# Editing a nanobody against a bacterial DUF1232 domain-containing protein

The target was a bacterial DUF1232 domain-containing protein.

Target sequence: MLMRISFDLSDNDLRHFNLIMREARSAAKKSAPEQIISATRDLLAKLENTKVPAFVEQRLELLQMMVAMVTDDEFKLPAPEVKRALHGLAYFVEPDDLIPDHIPGLGFLDDAIMIELVARDLQHELDAYRDFCQFRETRRTLGENDGREGWLDSRRRQLLERMRRRRKKKQRS

Starting nanobody, numbered sequentially rather than by an antibody scheme: DVQLQASGGGSVQAGGSLRLSCVASQNIYRFLSVGWYRQVPGSQRERVALIVIDEPTTAGSVEGRFTISRDNAKNSIYLQMNNLKPEDSAVYYCRALDKSEYWGQGTQVTVSS

Predicted structure:
């Protein structure tokens, strides 16, 4: 039997998590990008060896994608978007327990919520990266290696422009 | 709707090899992750290997023996299993994840001593 867990976040819950995000951004000013990425990878490695509920596992896969996006030398995420991503990931440098440990099986719920909120904030960046990876792998599978830097860079620029356009449109609404 | 069809299981002697295949009805690169899980009767499914975007990971119990790969042209995910042990006997399921989680029907792997 599968159990589905759903949460609605109240305005108070959102203010609470937004405060935690603000504190994480402050901490990120004190940490090098390398330290933030390393801490995030350490969390992923720790939880890889831990039995966690499926909803946590799925969020860890999102977190892994965020790290891949920031460190991908062919995608070359621009500095403003890297900064946004690192501010979101900074939570994992100094994590806090937001959910009391007296509820068995929920010890990682706050991490799952934070990952989801960061992913929502970075949705357009993640969408662009996902499409870039799909394009890159498709061309590699077809054996298209000639002019690789050129057509990767061309597609990269198209996707980043789309990303910024979509982010700008969302802000206006 | 996404359909996943797993195949390639069978019986093999310890130390042997098998290659599992999973064919998707849609382009597998649309998914956040694709991978393989296994289940022994009476136990929960456990992760064996995943590709999240372009980064493969394997469970520690199979590290160095199992390799996950994919072929975009064939919409297929593979699990190469080498140096098989009786402890690897299980039903192996492929999985794909985007906003929803999709599972294949499973393929039995049996490793005899």
């Amino acid at each position: 039997m599968l159990m589905r867990i759903s949460f609605d976040l109240s305005d108070n819950d959102l203010r609470h998590f937004n405060l935690i995000m603000r504190e994480a951004r402050s901490a990120a000013k004190k940490s090098a990008p390398e330290q933030i990425i390393s801490a995030t990878r350490d969390l992923l490695a720790k939880l890889e060896n831990t039995k966690v509920p499926a909803f946590v596992e799925q969020r860890l896969e999102l977190l892994q994608m965020m790290v891949a996006m920031v460190t991908d030398d062919e995608f070359k995420l621009p500095a403003p978007e890297v900064k946004r991503a690192l501010h979101g990931l900074a939570y994992f440098v100094e994590p806090d327990d937001l959910i009391p440990d007296h509820i068995p099986g929920l010890g990682f719920l706050d991490d799952a919520i934070m990952i989801e909120l960061v992913a929502r904030d970075l949705q357009h960046e993640l969408d662009a990266y996902r499409d870039f990876c799909q394009f890159r792998e498709t061309r590699r599978t077809l054996g298209e290696n000639d002019g690789r830097e050129g057509w990767l860079d061309s597609r990269r620029r198209q996707l980043l422009e789309r990303m910024r356009r979509r982010r700008k449109k969302k802000q206006r609404s | 709707d996404v359909q996943l069809q797993a195949s390639g299981g069978g019986s093999v002697q310890a130390g042997g090899s098998l290659r599992l295949s999973c064919v998707a009805s849609q382009n597998i690169y649309r998914f956040l992750s694709v991978g393989w899980y296994r289940q022994v009767p009476g136990s929960q499914r456990e992760r064996v290997a995943l590709i999240v975007i372009d980064e493969p990971t394997t469970a520690g119990s199979v590290e160095g023996r199992f390799t996950i790969s994919r072929d975009n042209a064939k919409n297929s995910i593979y699990l190469q299993m080498n140096n098989l042990k009786p402890e690897d006997s299980a039903v192996y399921y492929c999985r794909a994840l985007d906003k929803s989680e999709y599972w294949g029907q499973g393929t039995q792997v049996t490793v005899s001593s």

All structures and outcomes below are model predictions, and none has been checked by experiment.

## 1. Asp54→Glu

The edit Asp54→Glu, in the binder's CDR2, was predicted to be beneficial. Both acids formed a salt bridge with target Arg136 while lying near the like-charged Glu137. Glutamate also rested against target Cys133, so its extra methylene may have improved the fit. This variant became the reference, the best design so far and the basis for further edits.

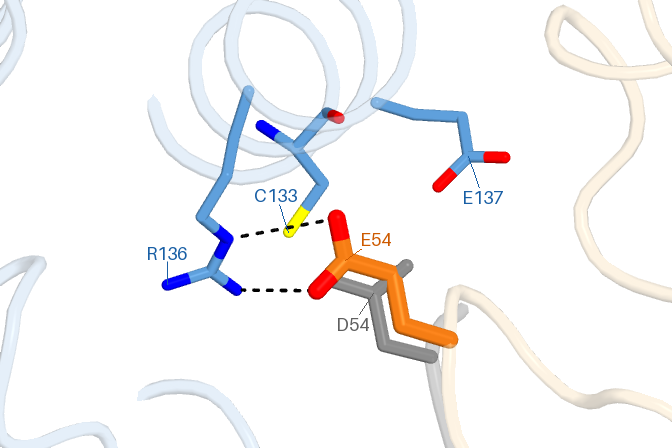
Asp54→Glu beside target Cys133, Arg136 and Glu137, with the old side chain gray, the new one orange and target residues blue. Throughout, dashed lines are the polar contacts of just the one model drawn; a bond that most other predictions lack is treated as absent in the text.

## 2. Arg30→Ser

In CDR1, Arg30→Ser was predicted to be neutral. Arginine had only grazed target Arg130 and Gln134, and serine hydrogen-bonded to Arg130 through its backbone. The long side chain appeared dispensable, but the reference was unchanged.

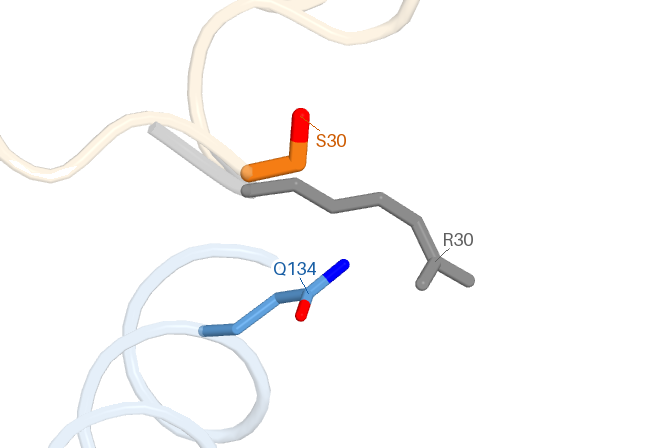
Arg30→Ser near target Gln134.

## 3. Ser33→Ala and Glu101→Ser

With Ser33→Ala in CDR1 and Glu101→Ser in CDR3, the modelled interaction got much weaker. The binder could no longer be placed reliably. Ser33 had hydrogen-bonded to target Glu61, and Glu101 to target Gln58. Alanine lacks a hydroxyl and serine has less reach than glutamate, so either loss could have mattered. Both edits were discarded.

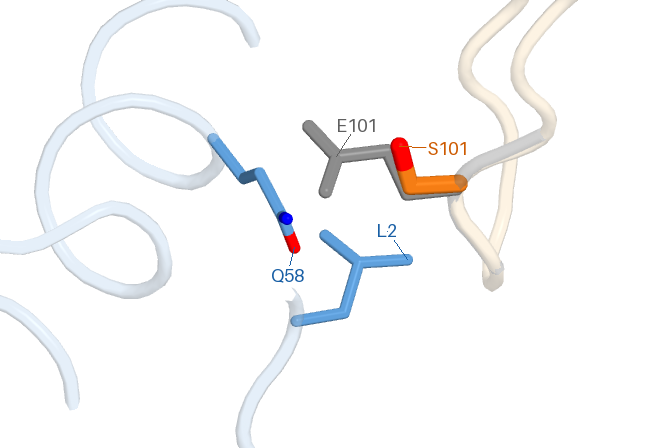
Glu101→Ser near target Leu2 and Gln58, with the variant laid onto the reference pose.

## 4. Arg30→Ser and Leu32→Phe

Combining Arg30→Ser with Leu32→Phe in CDR1 gave a variant predicted to bind more tightly. Ser30 only brushed target Arg130. Phe32 lay against target Glu61, Leu62 and Met65, as leucine had, while binder Ile53 gained contact with target Tyr129. Since Arg30→Ser alone had been neutral, the gain probably came from the aromatic ring covering this partly hydrophobic helical surface more fully. Both edits entered the reference.

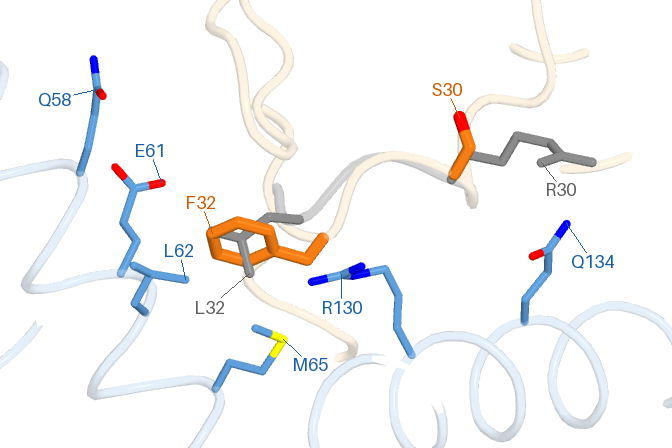
Leu32→Phe and Arg30→Ser with target Gln58, Glu61, Leu62, Met65, Arg130 and Gln134.

## 5. Tyr29→Arg and Glu55→Asn

The predicted effect of Tyr29→Arg in CDR1 with Glu55→Asn in CDR2 was positive. Arginine leaned on target Gln134 just as tyrosine had, and Asn55 had no persistent contact where glutamate had skimmed target Gln64. These contacts did not explain the gain, although a more positive binder might suit this acidic surface. Both edits were carried forward.

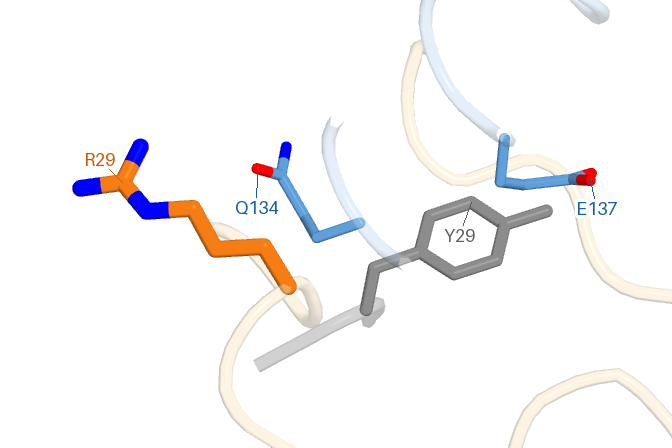
Tyr29→Arg beside target Gln134 and Glu137.

## 6. Arg29→Tyr and Ile53→Ala

The variant carrying Arg29→Tyr and, in CDR2, Ile53→Ala was expected to be a much weaker binder. Position 29 moved from target Gln134 to Glu137. Isoleucine had nestled against target Met65, Tyr129 and Cys133, whereas alanine merely grazed Ala68 and Tyr129.

Other contacts shifted too. Binder Tyr37 lost its hydrogen bond to target Glu57, and binder Leu97 left Gln58 and Glu61, while binder Asn72 reached target Glu137 and Thr141. Earlier references had accommodated Tyr29, making the loss of hydrophobic bulk at 53 the likelier cause, though it was not isolated. Neither edit was kept.

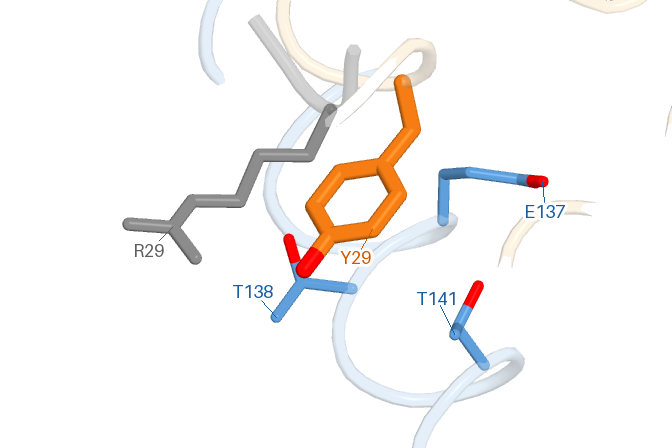
Arg29→Tyr near target Glu137, Thr138 and Thr141, with the old binder laid onto the new pose.

## 7. Thr58→Tyr

Thr58→Tyr, in the binder's CDR2, left the modelled interaction essentially unchanged. Both side chains made only glancing contact with target Glu48, suggesting that the position was too peripheral for a ring to help. The reference kept threonine.

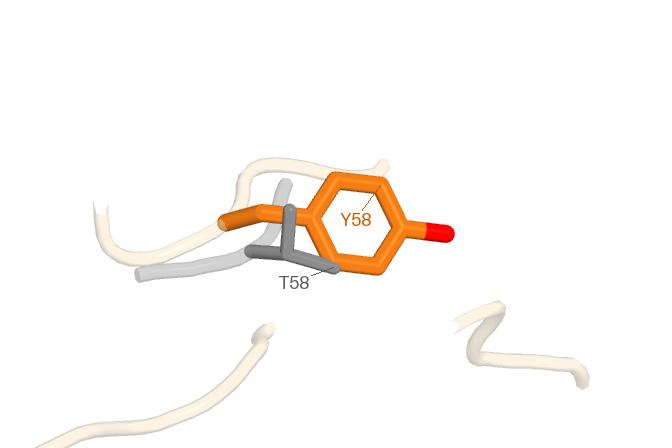
Thr58→Tyr, with no target residue close enough to be drawn.

## 8. Ile53→Glu and Glu54→Gly

Together, Ile53→Glu and Glu54→Gly were predicted to be strongly deleterious. No dependable binding arrangement emerged. The first edit put a charge where isoleucine had met target Met65, Tyr129 and Cys133; the second removed the carboxylate paired with target Arg136 and probably loosened the loop. Their effects could not be separated, and both were dropped.

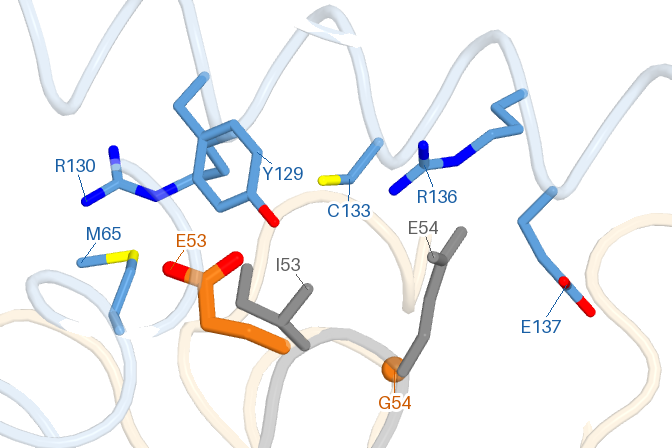
Ile53→Glu and Glu54→Gly, laid onto the reference pose, with target Met65, Tyr129, Arg130, Cys133, Arg136 and Glu137.

## 9. Arg29→Phe

The predicted effect of Arg29→Phe was negligible. Phenylalanine kept the contact with target Gln134 and extended to Glu137, while the backbone of binder Ser30 hydrogen-bonded to target Arg130. A positive charge at 29 thus seemed unnecessary, but arginine stayed in the reference.

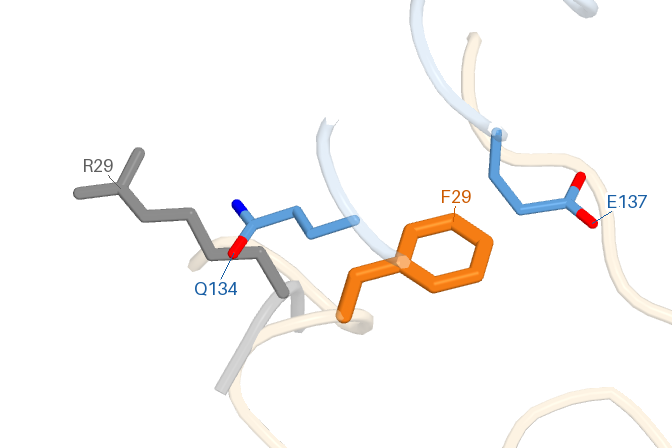
Arg29→Phe beside target Gln134 and Glu137.

## 10. Leu50→His

With Leu50→His in CDR2, the variant was predicted to bind about as tightly as the reference. Histidine retained leucine's contact with target Glu61 and added a hydrogen bond to it, but the binder's framework residue Arg47 lost its hydrogen bond to the backbone of target Glu48. These changes may have cancelled, and the edit was not adopted.

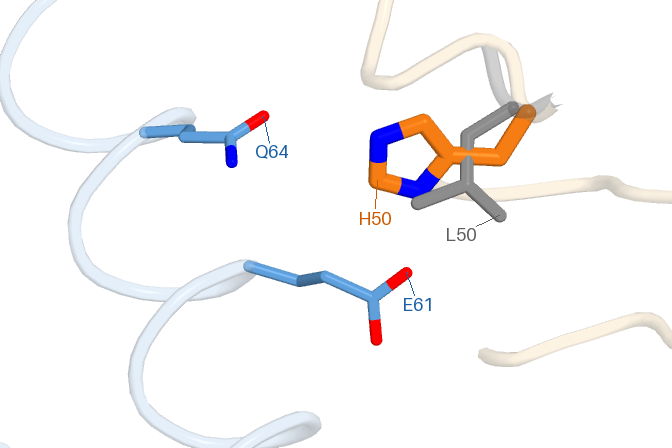
Leu50→His beside target Glu61 and Gln64.

## 11. Arg29→Gln and Glu101→Gln

The pair Arg29→Gln and Glu101→Gln was predicted to be neutral. Gln29 still rested on target Gln134 and added hydrogen bonding involving the backbones. Gln101 preserved the hydrogen bond to target Gln58 and also lay against it, suggesting that this contact needed no charge. Even a new salt bridge between binder Arg70 and target Glu137 brought no net gain, so the reference stood.

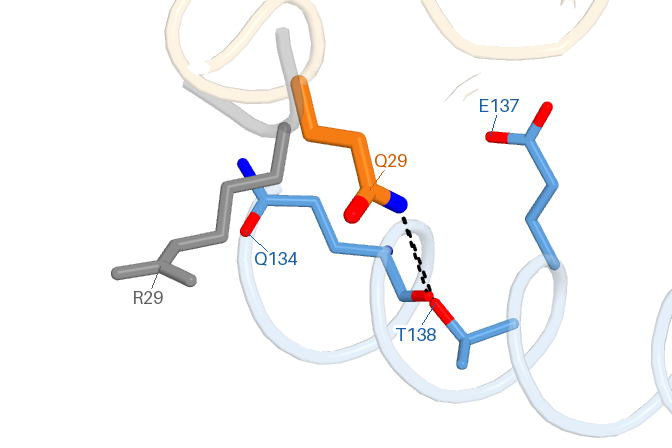
Arg29→Gln near target Gln134, Glu137 and Thr138.

## 12. Glu54→Ile and Arg95→Lys

After Glu54→Ile and the CDR3 edit Arg95→Lys, the binder was predicted to bind far more weakly. Its position on the target became uncertain. Both original residues had formed salt bridges, Glu54 with target Arg136 and Arg95 with target Glu61. Isoleucine cannot form one, and lysine keeps the charge but lacks arginine's broad hydrogen-bonding group. Either could have been responsible, and neither was retained.

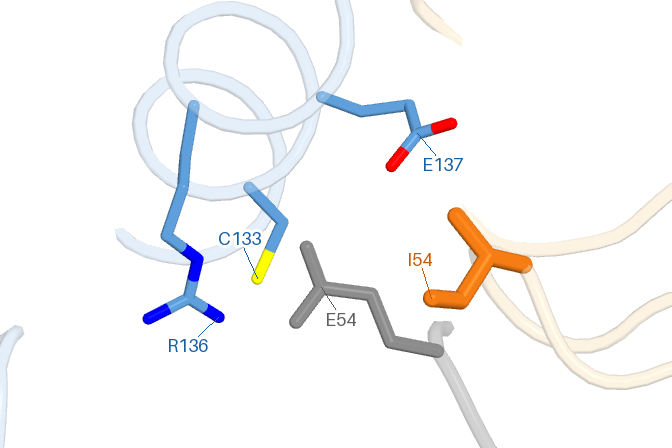
Glu54→Ile near target Cys133, Arg136 and Glu137.

## 13. Arg29→Phe and Ile53→Val

Pairing Arg29→Phe with Ile53→Val made little difference to predicted binding. Phenylalanine spread from target Gln134 to Glu137 and Thr141. Valine kept isoleucine's contacts with target Met65, Tyr129 and Cys133, although binder Val52 lost touch with target Glu61. A slightly smaller branched hydrophobe apparently sufficed at 53. The reference remained as it was.

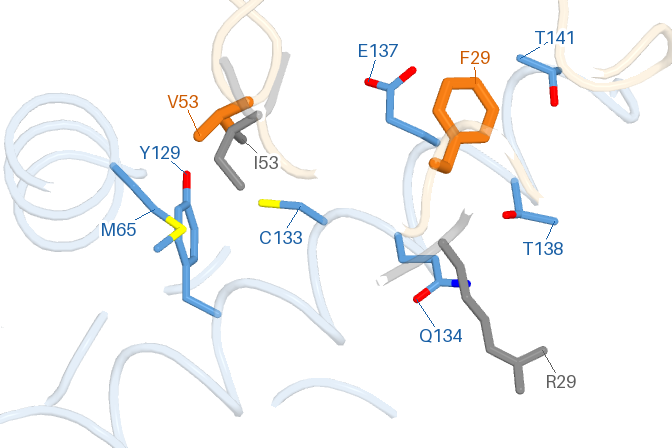
Ile53→Val and Arg29→Phe with target Met65, Tyr129, Cys133, Gln134, Glu137, Thr138 and Thr141.

## 14. Leu50→Tyr

With Leu50→Tyr, the modelled interaction got stronger. Leucine had rested on target Glu61 alone, whereas tyrosine also lay against Glu48 and Gln64 and hydrogen-bonded to both. Binder Arg47 exchanged its hydrogen bond to the Glu48 backbone for salt bridges with target Glu48 and Glu61. The long, hydroxyl-tipped ring probably spanned this polar surface in a way that neither leucine nor histidine could. This variant became the reference.

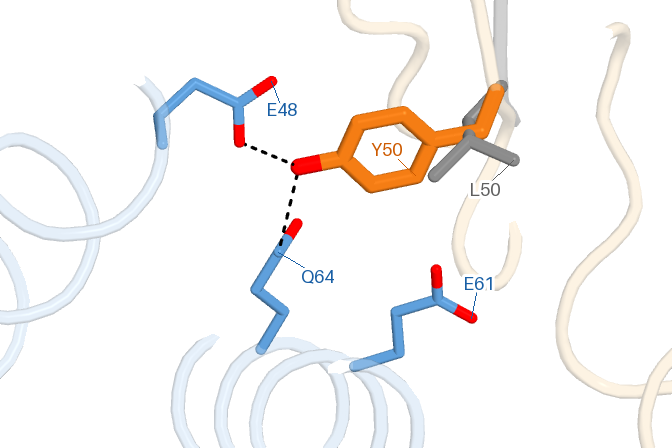
Leu50→Tyr among target Glu48, Glu61 and Gln64.

## 15. Tyr50→Asn and Glu54→Tyr

Tyr50→Asn with Glu54→Tyr was predicted to be deleterious. Asparagine hydrogen-bonded to target Glu61 but gave up the ring's contacts with Glu48 and Gln64, and binder Arg47 lost its salt bridges to target Glu57 and Glu61. Tyr54 traded the salt bridge with target Arg136 for packing against Cys133, Gln134 and Glu137. This variant alone could not show which change was costly, and both were set aside.

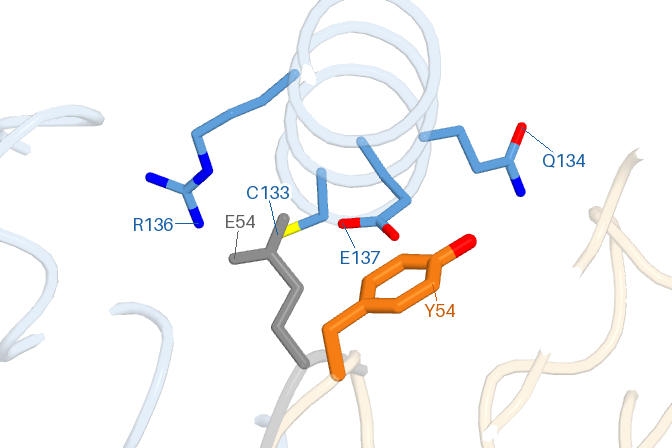
Glu54→Tyr near target Cys133, Gln134, Arg136 and Glu137.

## 16. Ile53→Val and Glu54→Tyr

The variant with Ile53→Val and Glu54→Tyr was expected to be as strong a binder as the reference. Valine held target Met65, Tyr129 and Cys133 but lost Arg130. Tyr54 again lay along target Cys133, Gln134 and Glu137; this packing, with relief from the like charges of Asp72 and Glu137, may have offset the missing salt bridge. Its tolerance here pointed to Tyr50→Asn as the likelier cause of the preceding loss. The reference was unchanged.

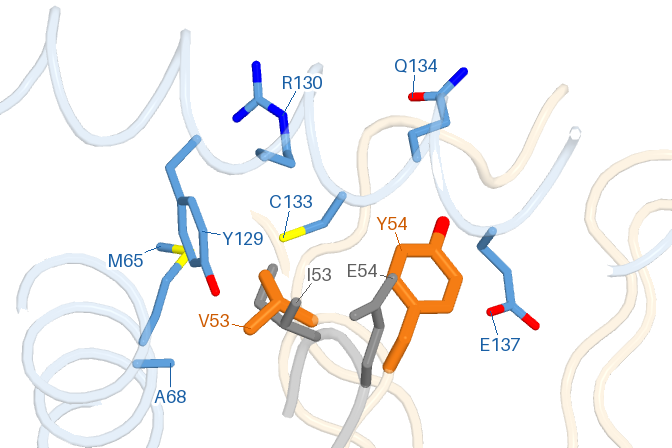
Ile53→Val and Glu54→Tyr with target Met65, Ala68, Tyr129, Arg130, Cys133, Gln134 and Glu137.

## The best design and what the target favored

Variant 14 was the best overall and was predicted to bind far more tightly than the starting nanobody, with a confidently modelled interface. It carried Tyr29→Arg, Arg30→Ser, Leu32→Phe, Leu50→Tyr, Asp54→Glu and Glu55→Asn.

Final sequence: DVQLQASGGGSVQAGGSLRLSCVASQNIRSFFSVGWYRQVPGSQRERVAYIVIENPTTAGSVEGRFTISRDNAKNSIYLQMNNLKPEDSAVYYCRALDKSEYWGQGTQVTVSS

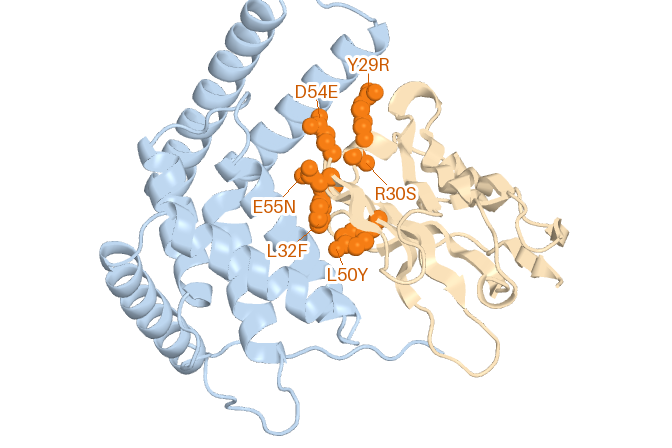
The final complex, with the target pale blue, the binder pale orange and side chains differing from the start as orange spheres.

The predictions favored polar and basic partners for the target's acidic helical face. Binder Arg47 paired with target Glu48, Glu57 and Glu61, and Arg95 with Glu61, while binder Ser33, Tyr37 and Glu101 hydrogen-bonded to Glu61, Glu57 and Gln58, respectively. Tyrosine was the preferred residue at binder position 50, bridging target Glu48 and Gln64.

Around target Met65, they favored hydrophobic side chains: phenylalanine at binder position 32, and isoleucine or valine at 53, reaching target Tyr129 and Cys133. At binder position 54, glutamate outperformed aspartate opposite target Arg136, and tyrosine was tolerated alongside Val53. Binder positions 29, 30 and 58 were permissive.

The predictions argued against alanine or an acid at 53, asparagine at 50, glycine or isoleucine at 54, lysine at 95, and shortening 33 and 101. Each caution came from paired edits, so the safest reading was to preserve both the hydrophobic contact at Met65 and the polar network around Glu61.